# Designing a minibinder against ribosomal RNA methyltransferase G

An arginine stands on a strand of ribosomal RNA small subunit methyltransferase G from Bacillota, with a glutamate and another arginine close by and a helix alongside. This patch, which offers charges, hydrophobic surface and backbone hydrogen bonds, is the site for a 63-residue minibinder. All structures and binding effects described here come from computation, not from laboratory measurement.

Target sequence: MTEDFADILAARAAEAGIPLTDRQLEQFSRYNALLLRWNERMNLTALTSPEDVAVKHIVDSLAAYDEDLFARAQTLVDVGTGAGFPGLPLAIYAPHVSVTLMDALKKRIAFLEEAVRELRLTNVACIHARAEGAARTHTYREQYDIAVSRAVARLPVLVEYALPFVRVGGTFLALKGRVYRAEMAESTAAVRLIGGGEMRARPVSLPGLDDVRAVVYIRKERPTPDAYPRRAGLPGKEPLGRGVGAHTAAAAGSVPRREENRAEENNAERAHMVKGYPKGLRRRK

Starting binder: MLKIKIEFEGEPQPYEDEDGIRYVQMVSLEVDGKKFLVLVDISRKMSEEEVEEYLRKRVEEER

Here is the predicted structure of the unmutated complex.
Amino acid sequence: MTEDFADILAARAAEAGIPLTDRQLEQFSRYNALLLRWNERMNLTALTSPEDVAVKHIVDSLAAYDEDLFARAQTLVDVGTGAGFPGLPLAIYAPHVSVTLMDALKKRIAFLEEAVRELRLTNVACIHARAEGAARTHTYREQYDIAVSRAVARLPVLVEYALPFVRVGGTFLALKGRVYRAEMAESTAAVRLIGGGEMRARPVSLPGLDDVRAVVYIRKERPTPDAYPRRAGLPGKEPLGRGVGAHTAAAAGSVPRREENRAEENNAERAHMVKGYPKGLRRRK
Amino acid sequence: MLKIKIEFEGEPQPYEDEDGIRYVQMVSLEVDGKKFLVLVDISRKMSEEEVEEYLRKRVEEER
């Protein structure tokens, strides 16, 4: 079974143009085994078969890798990392980048801390925190070259959570599914308000799947105004641009389209947005 | 010159900013075989020719 995972992952990653070293394959195999073991005690993922984990978690996470962007990057934060996707696979693949894995649920952080130890990763810090609080501290605010998220919240919400961590000149990467075009359009006001520039998206094809996926790029062009992110819970309750989006949607004859990917994305969305307020953040040394 | 392909997707979409109604245009862009989707801010209702010129200029400046 474990042998099957490494072989499957190597093949699927190669098909995606993401060749992995033997050491990286070993690390991903250990990560998979640990994930499945912890998943028996808590709901970290609905996806448990070797093929599903290899493609829909690992290769999907690595699709956020951008050679030019990561070559110049020193720091990355994964906001709402959950079981570590996409941040932990990216930390394995790009070991020169210092990766912060941030999640509001302490049990998830406990899992991630064990994963970092088991994989012997030296470039990863795990932080139990809510994004809204952490992004107001000098330690984290606008300190990262890259922010990433595969959290299931709507993009305007993710923008308020994640862009404040990005330094001016850096980039936020959002991994999105079938409705990414609509999410980009509805996020325009939030992006400009929080300091972002024009959005771009790179379509992504996963091996053996017809799923529509893309990596949305938002460059941080200006500092985030001091008022943002708003207090904990408010971004989810009252997404930026909500009133404007409601008017615009009605005027354009649009209705929100339910074009989510399957249960695993829904499950991740609920897990990331559920309670669990961040404690003070611990710096790793 | 770079090999650039530009395809407009759908109609411009309105959104409201503190300065009033603005517009964005979804555009498929291919530069040297790499595909991107770009959401271009056309706050003054730029023509397709103006958007195309803007995008070509942006791509050349980023080389």
């Amino acid at each position: 079974m474990t042998e099957d995972f490494a072989d499957i992952l190597a093949a699927r990653a190669a098909e995606a143009g993401i060749p992995l070293t033997d050491r990286q394959l070993e690390q991903f195999s250990r990560y998979n085994a640990l994930l499945l073991r912890w998943n028996e005690r808590m709901n970290l993922t609905a996806l448990t078969s070797p093929e599903d984990v290899a493609v829909k978690h690992i290769v999907d996470s690595l699709a956020a890798y951008d050679e030019d962007l990561f070559a110049r990057a020193q720091t990355l934060v994964d906001v709402g990392t959950g079981a570590g996707f996409p941040g932990l696979p990216l930390a394995i693949y790009a070991p020169h980048v210092s990766v912060t894995l941030m999640d509001a649920l302490k049990k998830r952080i406990a899992f991630l801390e064990e994963a970092v130890r088991e994989l012997r990763l030296t470039n990863v810090a795990c932080i139990h925190a809510r994004a809204e609080g952490a992004a107001r501290t000098h330690t984290y605010r606008e300190q990262y070259d890259i922010a990433v998220s595969r959290a299931v919240a709507r993009l305007p919400v993710l923008v308020e959570y994640a862009l404040p961590f990005v330094r001016v000149g850096g980039t936020f990467l959002a991994l999105k599914g079938r409705v990414y075009r609509a999410e980009m359009a509805e996020s325009t006001a939030a992006v400009r308000l929080i300091g972002g520039g024009e959005m771009r998206a790179r379509p992504v094809s996963l091996p053996g799947l017809d799923d529509v996926r893309a990596v949305v790029y938002i460059r941080k062009e200006r500092p985030t105004p001091d008022a943002y992110p708003r207090r904990a819970g408010l971004p989810g309750k009252e997404p930026l641009g909500r009133g404007v989006g409601a008017h615009t949607a009605a005027a354009a004859g649009s209705v929100p389209r339910r074009e989510e990917n399957r249960a695993e994305e829904n499950n991740a969305e609920r897990a990331h947005m559920v309670k669990g307020y961040p404690k003070g953040l611990r710096r790793r040394k | 010159m770079l090999k650039i392909k530009i395809e407009f997707e759908g109609e411009p979409q309105p959104y409201e900013d503190e300065d009033g109604i603005r517009y964005v245009q979804m555009v498929s862009l291919e530069v040297d075989g790499k595909k991107f989707l770009v959401l271009v801010d056309i706050s003054r209702k730029m023509s397709e020719e103006e958007v195309e010129e803007y995008l070509r200029k942006r791509v050349e400046e980023e080389r």

In the starting model, the binder's fourth strand pairs with the target's, Leu37 and Leu39 making backbone hydrogen bonds to target Ala201 and Met199. The binder's helix faces target Glu198 and Arg200. Every substitution is in the binder, and each design is compared with the baseline, the best design up to that point.

## The binder's helix and third strand

What happens with isoleucine in place of Met26, arginine in place of Tyr54 and glutamate in place of Arg58?

Prediction: The design is predicted to bind much worse, and the baseline stays. In the starting binder, Met26 rests against target Arg181, while Tyr54 hydrogen-bonds to target Glu198 and Arg58 forms a salt bridge with it. The variant cannot be placed reliably, so its contacts are unknown. Glu58 may repel its former partner, but the substitutions are not tested separately.

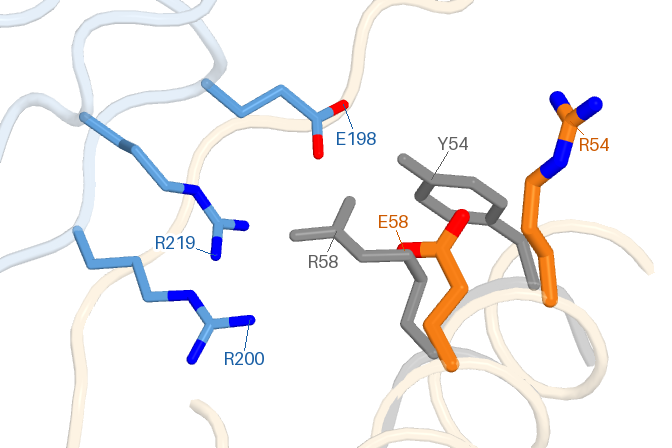
Arg54 and Glu58 laid onto the earlier pose near target Glu198, Arg200 and Arg219, with old side chains gray, new ones orange and target residues blue. Throughout, dashed lines are the polar contacts of just the one model drawn; the description keeps to bonds found in a majority of the models.

What does tryptophan in place of Met26 do?

Prediction: It is expected to enhance affinity, and Trp26 enters the baseline. From the third strand, methionine reaches target Arg181, whereas tryptophan also covers Met184. The broad ring probably suits the hydrophobic surface formed by a methionine and an arginine's carbon chain. The binder also repositions, gaining salt bridges from Asp19 to target Arg192 and from Lys34 to target Asp68, while Asp41 loses its bridge to Arg192.

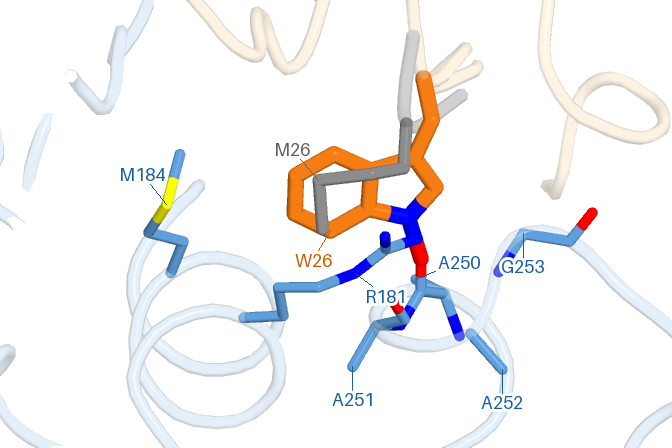
Tryptophan in place of Met26, with target Arg181, Met184 and Ala250 to Gly253.

## Loops and neighboring strands

How does the binder respond to glutamate in place of Gly10 and aspartate in place of Glu16?

Prediction: Affinity is expected to stay about the same, so neither is kept. Loop position 10 has no lasting target contact with either residue. On the second strand, Glu16 only grazes target Arg242, and the shorter aspartate has no regular partner. As the binder moves, Tyr15 gains a hydrogen bond to target Arg192 and Asp19 loses its bridge there, changes that may offset each other.

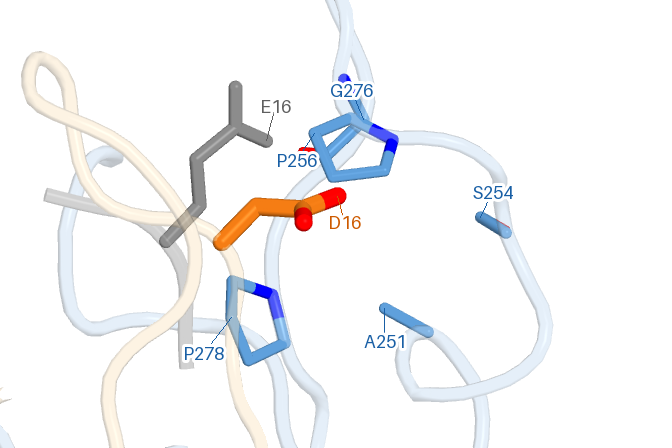
Aspartate in place of Glu16, with the old binder laid onto the new pose near target Ala251, Ser254 and Pro256.

What about threonine in place of Gln25 and alanine in place of Ser43?

Prediction: This design is predicted to bind better, and both substitutions join the baseline. Neither position, on the third strand and in a loop respectively, contacts the target consistently before or after. In the adjusted pose, binder Asp41 lies against target Thr188 and takes over the Arg192 salt bridge from binder Asp19. Threonine favors strands and might steady the sheet, but the local contacts do not explain the gain.

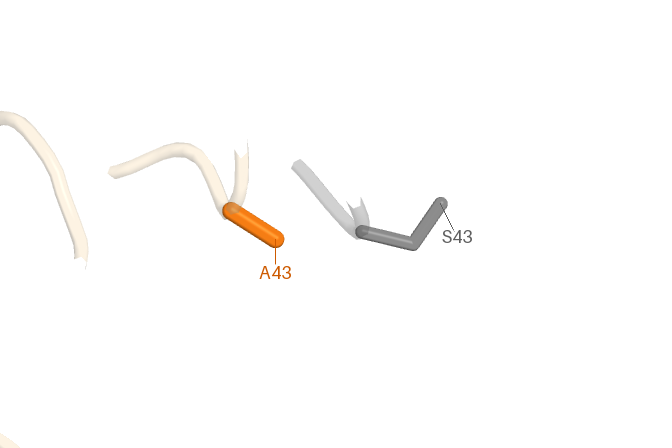
Alanine in place of Ser43, with no target residue close enough to be drawn.

## The fourth strand and its surroundings

What follows from leucine in place of Phe36, methionine in place of Leu37 and leucine in place of Arg63?

Prediction: The combination is expected to reduce affinity sharply and is set aside. Phe36 spreads across target Arg200, Ala201, Arg202 and Tyr217, while leucine keeps only Arg202. Met37 preserves the backbone bond to target Ala201 but loses the contact with Arg181, and position 63 stays clear of the target. Binder Lys34 also loses its hold on target Asp66 and Arg202. The missing aromatic ring is a plausible cause, though it is not isolated here.

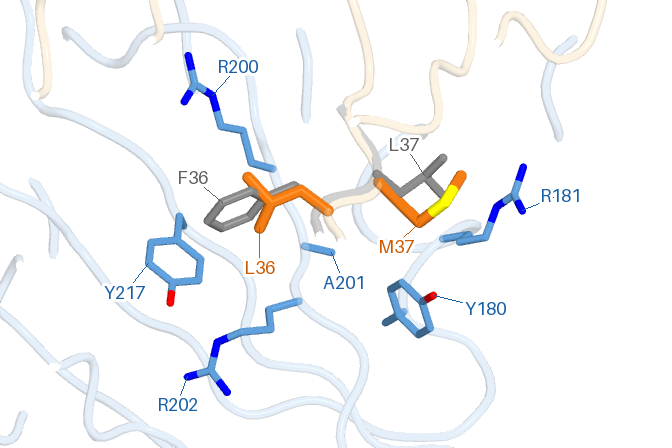
Leucine in place of Phe36 and methionine in place of Leu37, with target Tyr180, Arg181, Arg200 to Arg202 and Tyr217.

How does the design fare with isoleucine in place of Leu39, glutamine in place of Asp41 and tyrosine in place of Glu62?

Prediction: It is predicted to bind worse, leaving the baseline unchanged. Leu39 touches Met184, Ala185 and Thr188 on the target helix; isoleucine leans on Met199 instead, retaining the backbone bond. Gln41 trades the salt bridge with target Arg192 for a hydrogen bond. Tyr62, on the binder's helix, hydrogen-bonds to target Glu198 and lies against Arg200, but cannot form glutamate's salt bridge with it. Lost charge pairing, lost helix contact or both could be responsible.

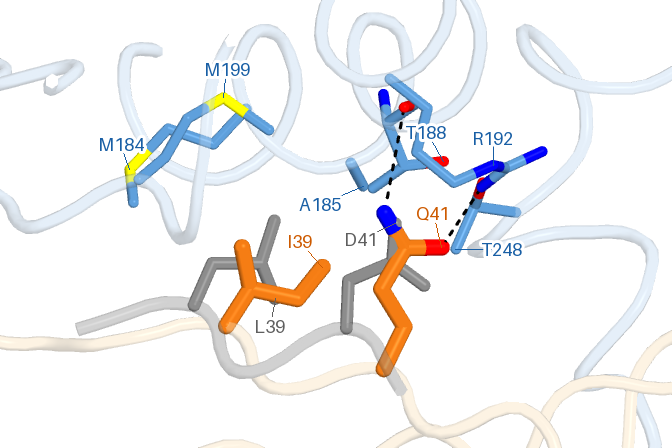
Isoleucine in place of Leu39 and glutamine in place of Asp41, with target Met184, Ala185, Thr188, Arg192 and Met199.

What is the effect of alanine in place of Asp17 and leucine in place of Val40?

Prediction: No real change in affinity is expected, and the pair is not adopted. Loop residue Asp17 forms a salt bridge with target Arg192, whereas alanine merely brushes Arg192 and His247. Leu40 reaches target Glu198, where valine has no consistent contact. Either both effects are small or they cancel.

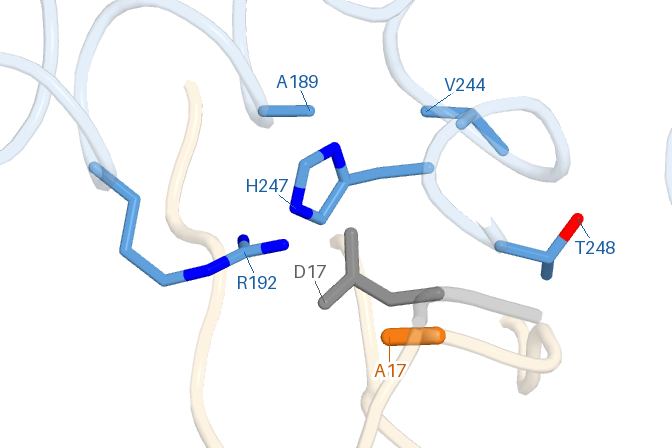
Alanine in place of Asp17, with target Ala189, Arg192, Val244 and His247.

What does proline in place of Phe36 do by itself?

Prediction: Much worse binding is predicted, so Phe36 stays. Proline only skims target Arg200 and Ala201, giving up Arg202 and Tyr217, and binder Lys34 slips off Arg202 too. Together with the leucine design, this suggests that the patch favors a large, flat ring. Proline also lacks a backbone NH and may distort the pairing strand.

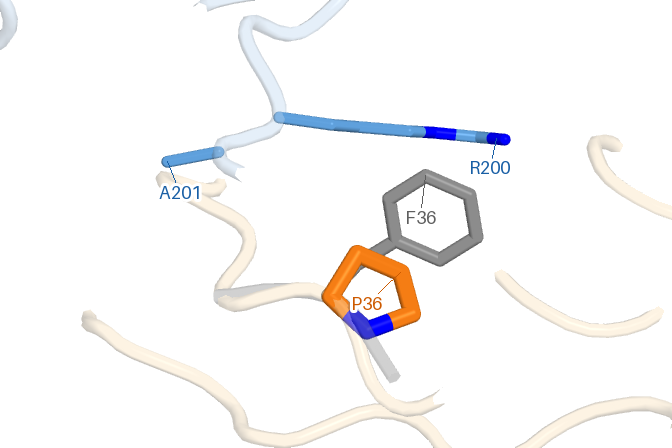
Proline in place of Phe36, with the old binder laid onto the new pose beside target Arg200 and Ala201.

What comes of alanine in place of Asp17, asparagine in place of Ser28 and valine in place of Leu37?

Prediction: These substitutions are expected to enhance affinity, and all three pass into the baseline. Ala17 again gives up the bridge to target Arg192, and position 28 on the third strand has no lasting contact either way. Val37 loses target Arg181 but keeps the backbone bond to Ala201. The binder resettles: Gln13 meets target Ala251 and Ala252, and Tyr15 hydrogen-bonds to target Thr188, which Leu39 leaves. Valine's preference for strands may help, but no single substitution can be credited.

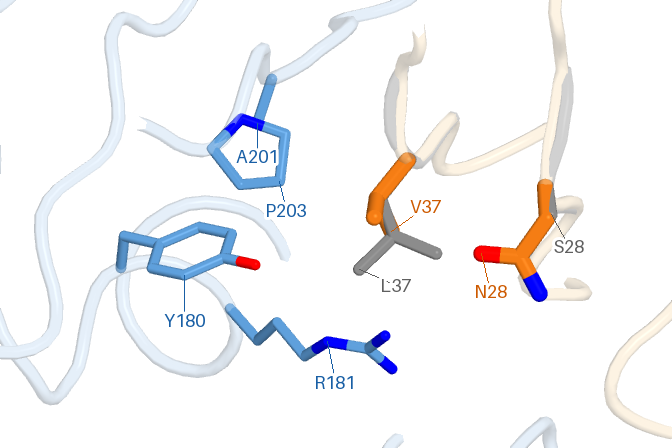
Valine in place of Leu37 and asparagine in place of Ser28, with the old binder laid onto the new pose near target Tyr180, Arg181, Ala201 and Pro203.

What happens with aspartate in place of Glu18, arginine in place of Leu39 and arginine in place of Glu62?

Prediction: A large loss of affinity is expected, and the baseline holds. No dependable complex emerges, so only the old contacts offer clues. Loop residue Glu18 has no regular partner, Leu39 nestles against target Met184 and Ala185, and Glu62 pairs with target Arg200. Arg39 would put charge on a hydrophobic patch, and Arg62 would face a like charge; either could be costly.

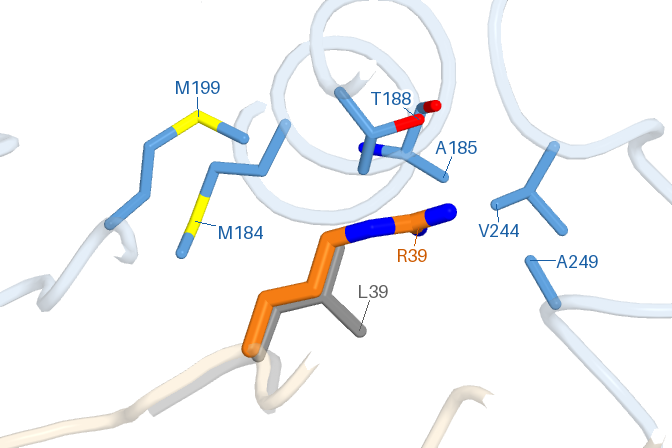
Arginine in place of Leu39, laid onto the earlier pose near target Met184, Ala185, Thr188 and Met199.

## The first strand and the binder's helix

How does tryosine's larger side chain fit, with tyrosine in place of Ile6?

Prediction: The binder is predicted to bind worse, and Ile6 remains. Neither residue makes a lasting target contact from the first strand. Elsewhere, binder Leu29 loses target Arg200 and Lys34 loses target Arg202, although Glu62 gains a backbone hydrogen bond to target Arg72. The ring may disturb the binder's own packing, an indirect effect that the contacts cannot confirm.

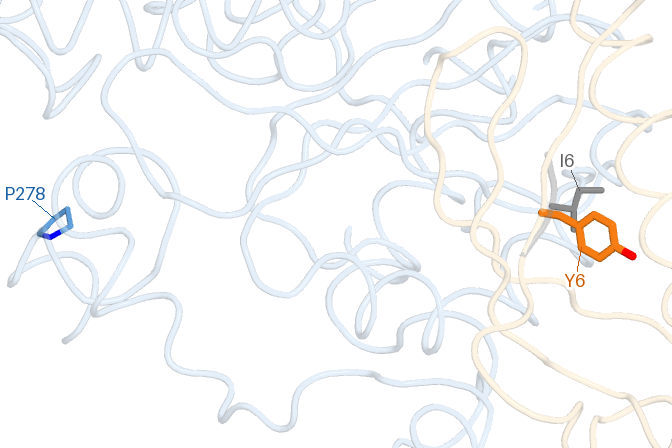
Tyrosine in place of Ile6, with target Pro278.

What about leucine in place of Glu11, leucine in place of Glu52 and glutamate in place of Arg58?

Prediction: This set is expected to reduce affinity greatly and is dropped. The variant has no trustworthy placement on the target. In the baseline, loop residue Glu11 hardly reaches target Ala252 and helix residue Glu52 has no regular partner, but Arg58 bridges target Glu198 and Glu221. As in the first design, repulsion of Glu58 is a likely explanation, though it is never tested alone.

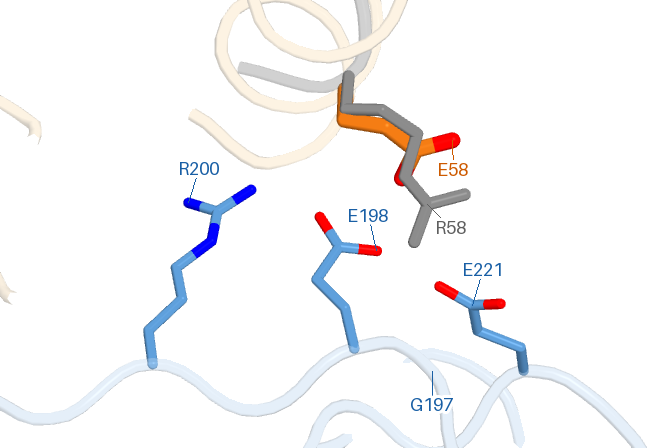
Glutamate in place of Arg58, laid onto the earlier pose near target Glu198, Arg200 and Glu221.

What does tyrosine in place of Glu52 do?

Prediction: Predicted binding is essentially unchanged, so Glu52 is retained. The binder moves, but neither side chain engages the target consistently. This helix position appears to tolerate an aromatic residue without benefiting from it.

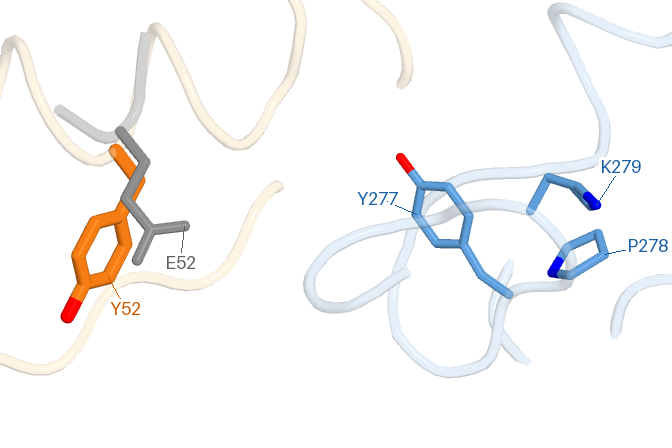
Tyrosine in place of Glu52, with target Tyr277, Pro278 and Lys279.

And glutamate in place of Val59?

Prediction: The design is predicted to bind far worse and is not carried forward. Val59 only just reaches target Arg200, and with glutamate the complex cannot be modelled with confidence. An acid near an arginine might look attractive, but valine may help seat the binder's helix against its own sheet, where a charge would be disruptive. Its faint target contact does not explain the loss.

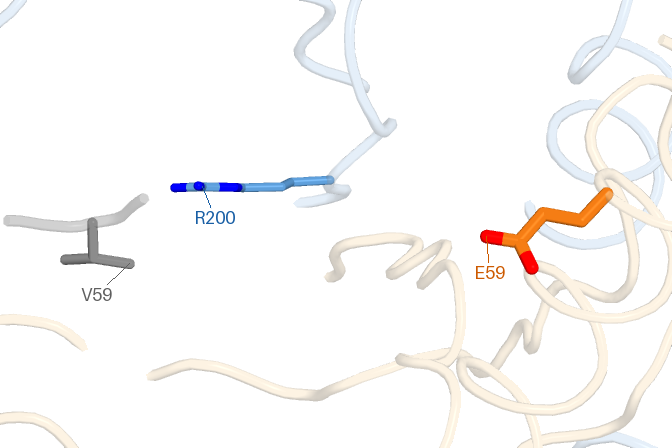
Glutamate in place of Val59, laid onto the earlier pose beside target Arg200.

## The whole interface

The best design overall carries Ala17, Thr25, Trp26, Asn28, Val37 and Ala43. It is predicted to bind far better than the starting binder, and its interface is modelled with confidence.

Final binder: MLKIKIEFEGEPQPYEAEDGIRYVTWVNLEVDGKKFVVLVDIARKMSEEEVEEYLRKRVEEER

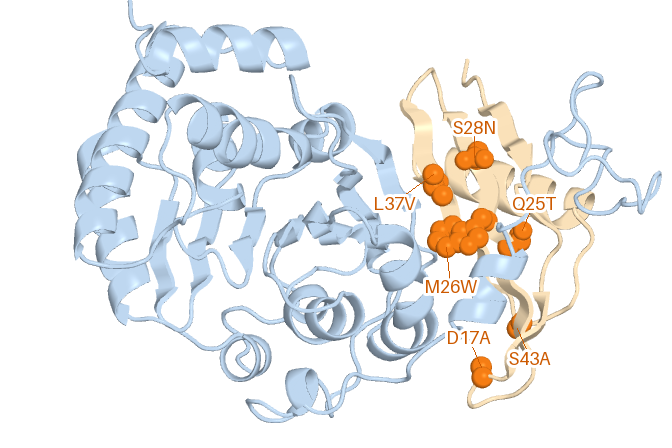
The final complex, with the target pale blue, the binder pale orange and side chains that differ from the start shown as orange spheres.

The predictions favor a binder strand that pairs with target Met199 and Ala201 through the backbones of positions 39 and 37. Aromatic rings suit the surfaces on either side: Phe36 over target Arg200, Arg202 and Tyr217, and Trp26 over target Arg181 and Met184. These positions have the clearest support, since each is changed on its own. Leu39 supplies a hydrophobic side chain for target Met184 and Ala185, while valine is enough at position 37.

Around this center, the favored designs match charges, although that evidence comes from combined substitutions. Binder Asp41 meets target Arg192, Glu62 meets target Arg200, and Arg58 meets target Glu198 and Glu221. Binder Tyr54 adds a hydrogen bond to target Glu198, and Lys34 pairs with target Asp66 and Asp68.

The predictions argue against losing the ring at binder position 36, putting charge at 39 or reversing the charges at 58 and 62. They also disfavor tyrosine at 6 and glutamate at 59, so a residue with little target contact is not necessarily free to change.